# Substitutions in a nanobody against a uracil-DNA glycosylase-like protein

The target was a uracil-DNA glycosylase-like domain-containing protein, possibly just one domain of it.

Target sequence: MGSAADLDAFIGRLAAVEPGPACTNFFDYSMPENAVRRANLRLYLSEMLDRSPEVLLVGEAPGFRGMRITGVPFTNRTMFEGPPNSFGLFGAGKGYILPSDAARVPAEPTATVMWQVLAELEFLPLLWSAFPWHPHLPGQPGTNRTPRPAETALGTTFWQALVELFAIRRLVAVGNVAHRSLMQAGLDVPKVRHPSHGGRTGFRQGLQDLLPK

Starting nanobody, numbered sequentially along the chain: QVQLVESGGGSVQAGGSLRLSCAASGQTSSLLSFGWFRQAPGKEREGVAALRKLGGRTYYADSVKGRFTVSLDNAKNTVYLQMNSLKPEDTALYYCAASSLIVYEPFDPSEYDYWGQGTQVTVSA

All structures and binding effects described here were predicted by computer, not measured.

## Round 1: p.Leu54Val

Leu54, in the binder's CDR2, rested against target Trp159, Gln160, Val163 and Leu187. The model suggested that p.Leu54Val left affinity higher than before, and the variant became the current lead.

Val54 kept only Val163 and Leu187. Elsewhere, binder framework residue Asn74 gained a hydrogen bond to the backbone of target Gly186, and binder Ile102 settled against target Ile168. The shorter hydrophobic side chain may have let the nanobody seat more closely.

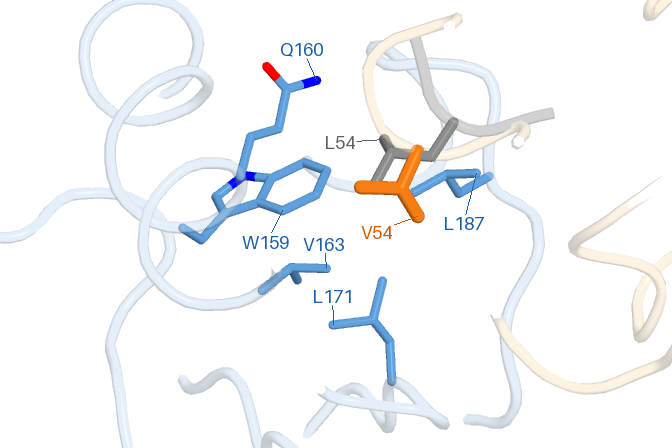
Binder p.Leu54Val beside target Trp159, Gln160, Val163 and Leu187, with the old side chain gray, the new one orange and target residues blue. In every panel, a dashed line is a polar contact in that particular model; only those that persist from model to model count as bonds in the text.

## Round 2: p.Ser100Arg

Ser100, in the binder's CDR3, only grazed target Arg169. The predicted binding verdict for p.Ser100Arg was steady, and the current lead stayed.

Arg100 found no lasting partner on the target, so its added length and charge probably went unused.

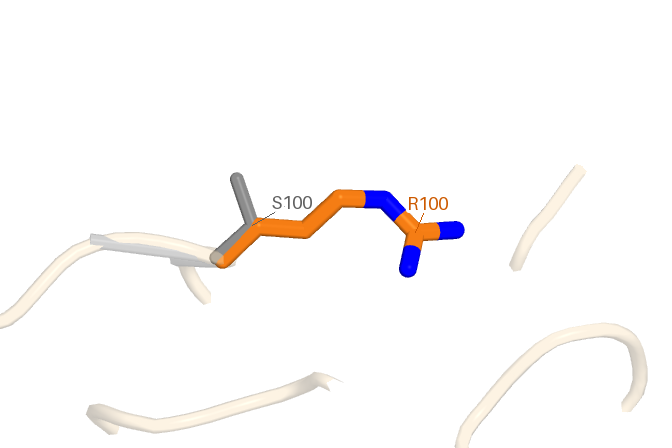
Binder p.Ser100Arg, with no target residue near enough to draw.

## Round 3: p.Leu32Lys/p.Arg57Ile/p.Ile102Trp

Binder Leu32, in CDR1, brushed target Arg169, Leu187 and Val189, while Arg57, in CDR2, formed a salt bridge with target Glu164. Ile102, in CDR3, lay against target Ile168 and Arg169 and hydrogen-bonded to the latter through its backbone. With all three substitutions, predicted binding weakened sharply, and the variant was dropped.

The model could not place this nanobody reliably, so no new contacts could be assigned. A charge near hydrophobic residues, a lost salt bridge and a bulky ring were all possible causes, and this round could not separate them.

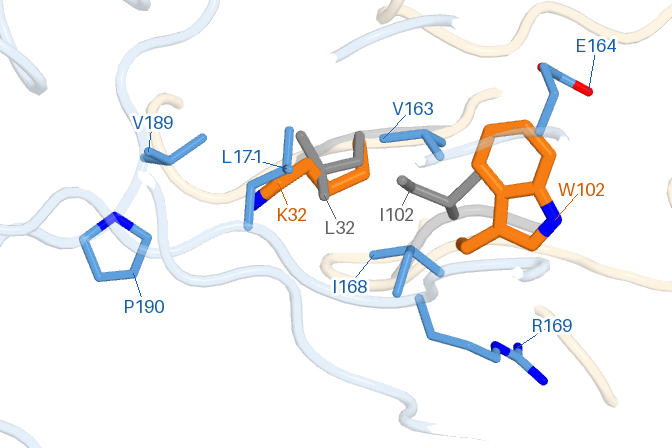
Binder p.Ile102Trp and p.Leu32Lys, laid onto the earlier design's pose, near target Val163, Ile168, Arg169 and Val189.

## Round 4: p.Leu101Pro

Leu101, in the binder's CDR3, leaned on target Arg169 and Arg170. The model suggested that p.Leu101Pro left affinity about where it was, so the current lead was retained.

Pro101 touched only Arg169, and binder Ile102 lost its contact with target Ile168. The backbone hydrogen bonds to Arg169 survived, which may explain why the reduced packing mattered little.

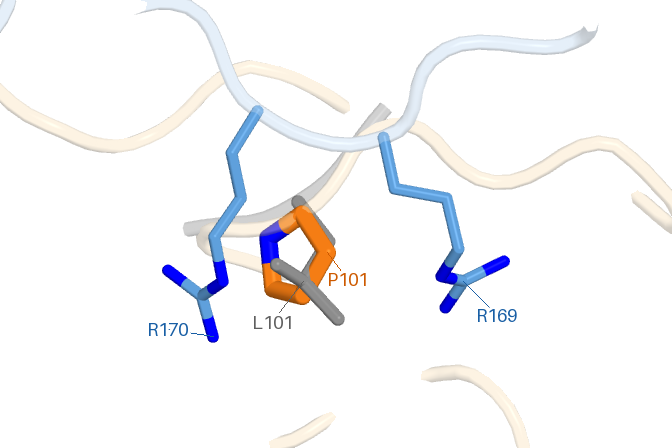
Binder p.Leu101Pro beside target Arg169 and Arg170.

## Round 5: p.Ile102Met

Binder Ile102 combined packing against target Ile168 and Arg169 with backbone hydrogen bonds to Arg169. For p.Ile102Met, the computed verdict was steady binding, and the substitution was not adopted.

Met102 preserved these interactions and also reached target Val163 and Arg170. Touching more residues brought no clear benefit, perhaps because a flexible methionine gives up more freedom on binding, or because the backbone did most of the work.

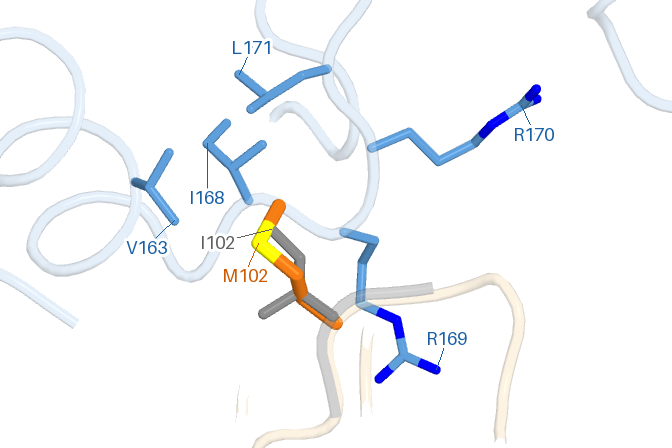
Binder p.Ile102Met among target Val163, Ile168, Arg169 and Arg170.

## Round 6: p.Leu32Tyr

Binder Leu32 had only glancing contact with target Arg169, Leu187 and Val189. With p.Leu32Tyr, modelled binding weakened, and leucine was kept.

Tyr32 pressed against Leu187, but its large ring and polar hydroxyl may have fitted this partly hydrophobic spot poorly. The lysine in round 3 was also more polar than leucine, although its own effect was unknown.

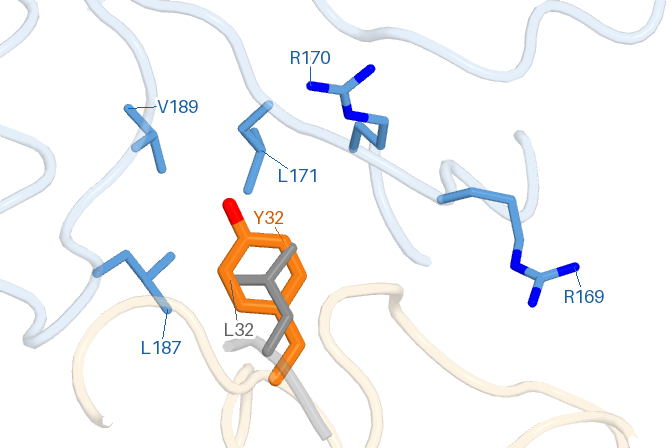
Binder p.Leu32Tyr near target Arg169, Leu187 and Val189.

## Round 7: p.Arg57Thr

Binder Arg57 paired its positive charge with Glu164, on a target helix. The model suggested that p.Arg57Thr left affinity essentially unchanged, and the current lead stood.

Thr57 made only faint contact with Glu164. The salt bridge thus appeared dispensable, possibly because binder Arg52 also paired with that glutamate. Its loss alone was therefore unlikely to explain round 3.

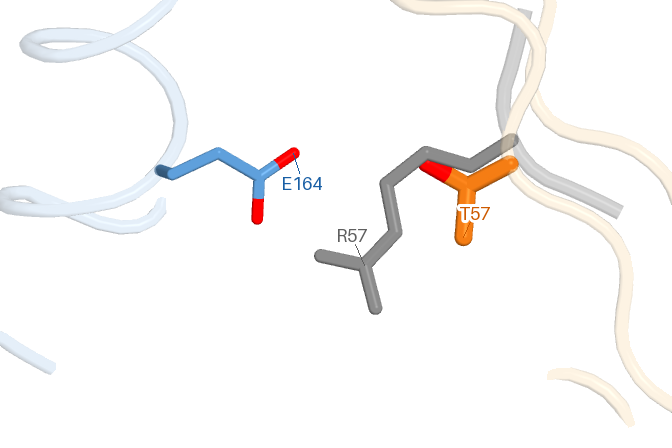
Binder p.Arg57Thr beside target Glu164.

## Round 8: p.Thr28Ala

Thr28, in the binder's CDR1, had no persistent contact with the target. The predicted verdict for p.Thr28Ala was improved binding, and this variant became the current lead.

Ala28 made no such contact either, but its neighbor Ser29 gained a hydrogen bond to target Asp188. The benefit was probably indirect, with the smaller residue letting CDR1 adjust its shape.

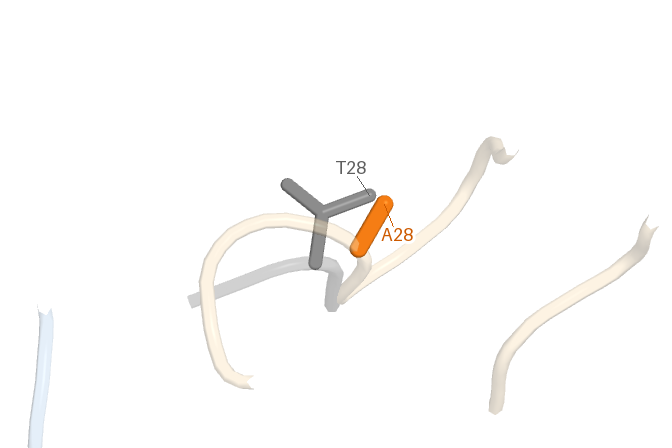
Binder p.Thr28Ala, with no target residue close enough to show.

## Round 9: p.Gly55His

Gly55, in the binder's CDR2, skimmed target Gln160. With p.Gly55His, predicted binding weakened, and the variant was set aside.

His55 lay against target Glu164 and hydrogen-bonded to it. Binder Val54 gained a backbone hydrogen bond to Gln160 but lost its packing against target Leu187. The bulky ring may have shifted the loop, trading a useful hydrophobic contact for polar bonds that had to compete with water.

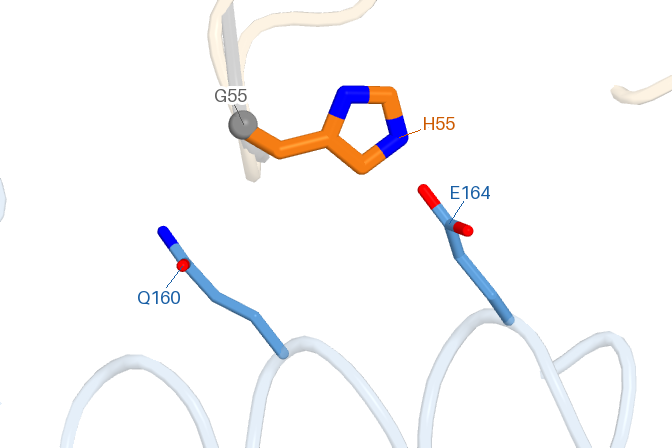
Binder p.Gly55His beside target Gln160 and Glu164.

## Round 10: p.Ser100Arg

In the current lead, which now carried Ala28, binder Ser100 had no stable contact with the target. The model suggested that p.Ser100Arg again left affinity where it was, and serine remained.

Arg100 still did not engage the target, consistent with a tolerant position at the margin of the interface.

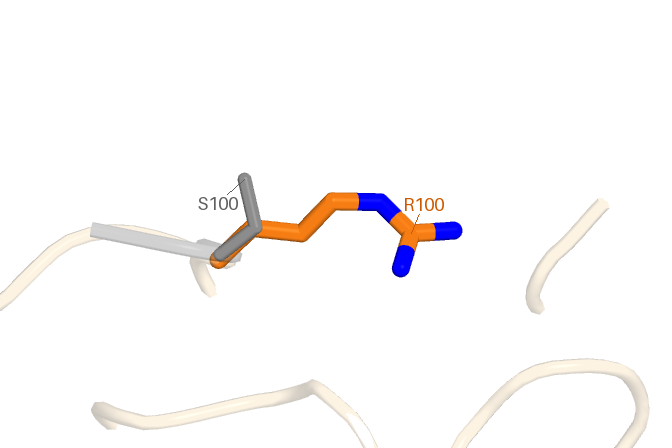
Binder p.Ser100Arg, with no target residue within drawing range.

## Round 11: p.Phe34Tyr

Phe34, in the binder's CDR1, made no sustained contact with the target. The computed binding verdict for p.Phe34Tyr was steady, leaving the current lead in place.

Tyr34 likewise stayed out of the interface. The substitution kept the aromatic ring and added only a hydroxyl, which apparently disturbed little.

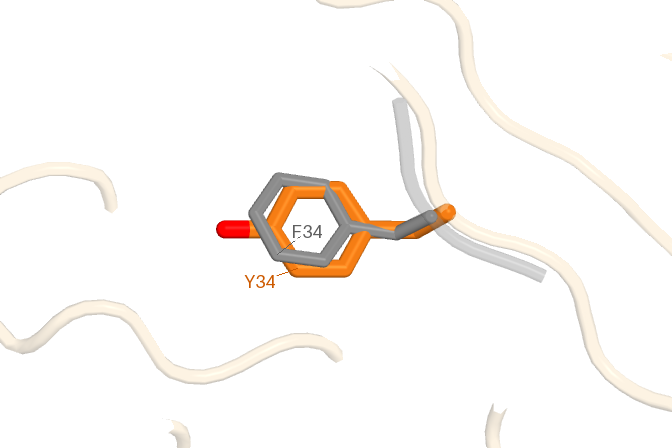
Binder p.Phe34Tyr, with no target residue near enough to appear.

## Round 12: p.Arg52Phe

Arg52, in the binder's CDR2, formed a salt bridge with target Glu164. With p.Arg52Phe, modelled binding weakened greatly, and the substitution was rejected.

Phe52 had no lasting target contact. Binder Arg57 also lost its bridge to Glu164, and CDR3 residue Tyr104 lost its hydrogen bonds to the backbone of target Val163 and Ile168. An uncharged ring could not replace the ion pair and seemed to unsettle the surrounding interface.

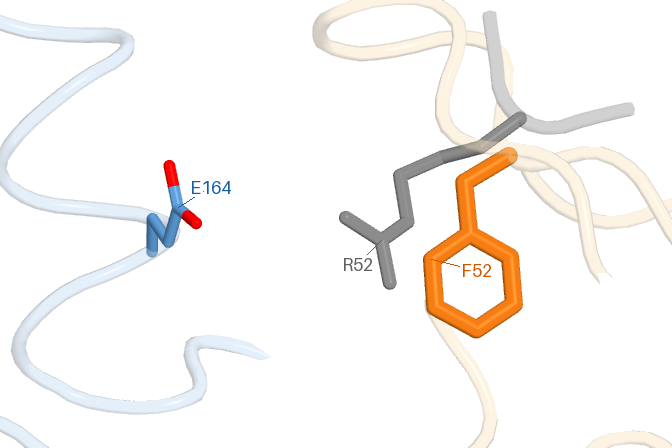
Binder p.Arg52Phe near target Glu164.

## Round 13: p.Arg52Pro

Binder Arg52, still bridged to target Glu164 in the current lead, was next replaced with proline. The model suggested that p.Arg52Pro left affinity far lower than before, so arginine stayed.

Pro52 did not engage the target, and the contacts gained in round 1 by binder Asn74 and Ile102 disappeared. Proline may have strained the backbone, but it shared a simpler shortcoming with phenylalanine: neither offered a positive charge.

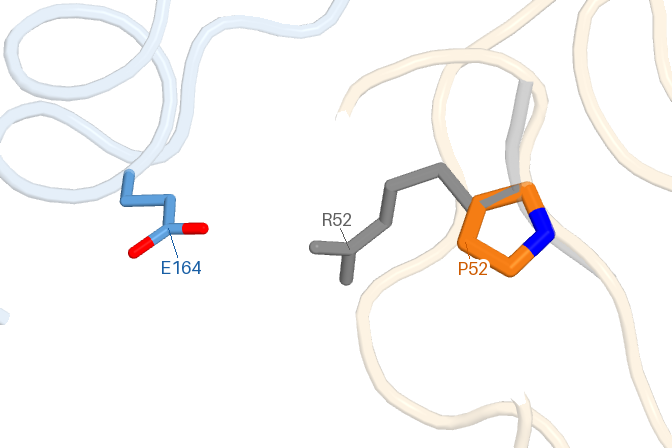
Binder p.Arg52Pro near target Glu164.

## Round 14: p.Arg52Tyr

Here tyrosine replaced binder Arg52, the salt-bridge partner of target Glu164. The predicted verdict for p.Arg52Tyr was much worse binding, and the current lead was unchanged.

Despite its hydroxyl, Tyr52 formed no stable target contact, and no other interaction was seen to break. The loss common to all three replacements was Arg52's own salt bridge, suggesting that its reach and charge mattered, though a role in shaping the loop remained possible.

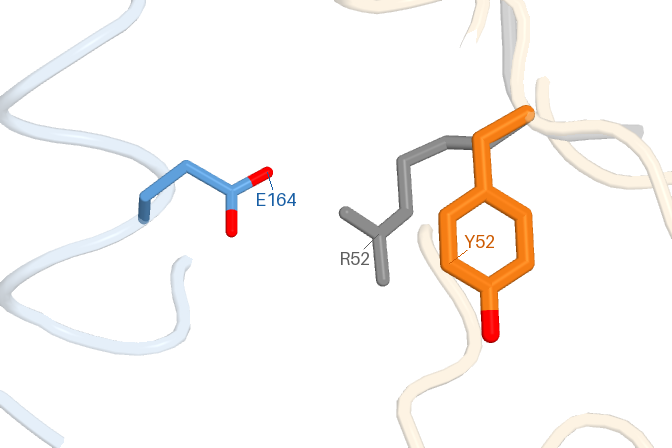
Binder p.Arg52Tyr near target Glu164.

## Round 15: p.Ser30Arg/p.Gly55Ala/p.Ser100Arg

Binder Ser30, in CDR1, lightly touched target Asp188, Gly55 grazed target Gln160, and Ser100 had no regular partner. With these three substitutions, predicted binding improved, and the variant became the current lead.

Arg30 formed a salt bridge with Asp188, hydrogen-bonded to its backbone and lay along target Asp188, Val189 and Pro190. Ala55 and Arg100 only brushed target Gln160 and Arg169, respectively, while binder Val54 regained contact with Gln160. Arg30's chemistry suited this loop, and p.Ser100Arg alone had twice been neutral. However, neither p.Ser30Arg nor p.Gly55Ala was tested singly, so the gain belonged to the combination.

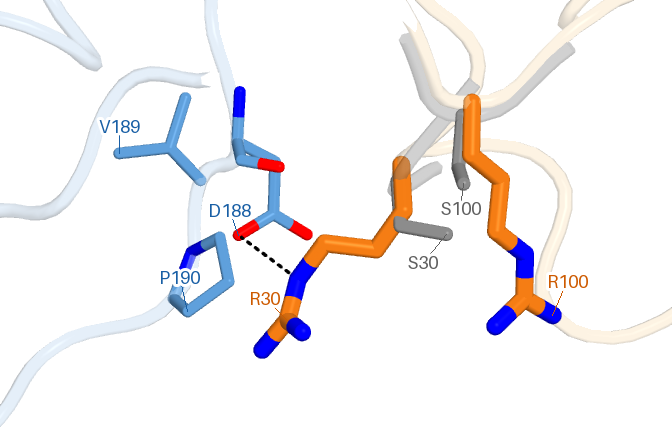
Binder p.Ser30Arg and p.Ser100Arg, with target Asp188, Val189 and Pro190.

## The final design

The best design overall carried p.Thr28Ala/p.Ser30Arg/p.Leu54Val/p.Gly55Ala/p.Ser100Arg. Its predicted binding was far better than that of the starting nanobody, and its interface was modelled with confidence.

Final sequence: QVQLVESGGGSVQAGGSLRLSCAASGQASRLLSFGWFRQAPGKEREGVAALRKVAGRTYYADSVKGRFTVSLDNAKNTVYLQMNSLKPEDTALYYCAASRLIVYEPFDPSEYDYWGQGTQVTVSA

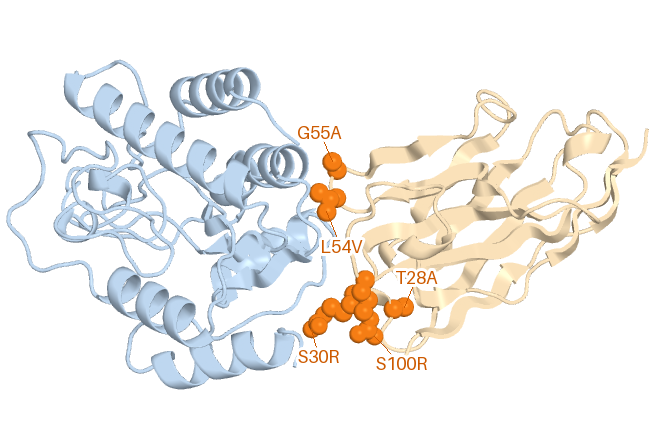
The final complex, with the target pale blue, the binder pale orange and side chains that differ from the start as orange spheres.

## What the target wanted from a binder

Around target Val163 and Leu187, the predictions favored a compact hydrophobic side chain, valine, at binder position 54. Near target Glu164 they favored keeping Arg52, whereas Arg57 could give way to threonine. One caveat was that the final model showed only Arg57 bridging Glu164, leaving Arg52's exact role uncertain.

Along target residues 163 to 170, the modelled interface relied on hydrogen bonds to the target backbone from binder Tyr104 and from the main chain at position 102, which accepted isoleucine or methionine. Binder Leu101 added packing, and Glu111 paired with target Arg169.

At the target loop spanning Gly186 to Pro190, the favored design supplied hydrogen bonds from binder Ser29 and Asn74, packing from Lys53, and a positive charge from Arg30 for Asp188, with a small alanine nearby at position 28.

The predictions argued against aromatic residues or proline at binder position 52, tyrosine at 32, histidine at 55, and the combination of Lys32, Ile57 and Trp102. Overall, they favored close fit and well-placed charge over added bulk.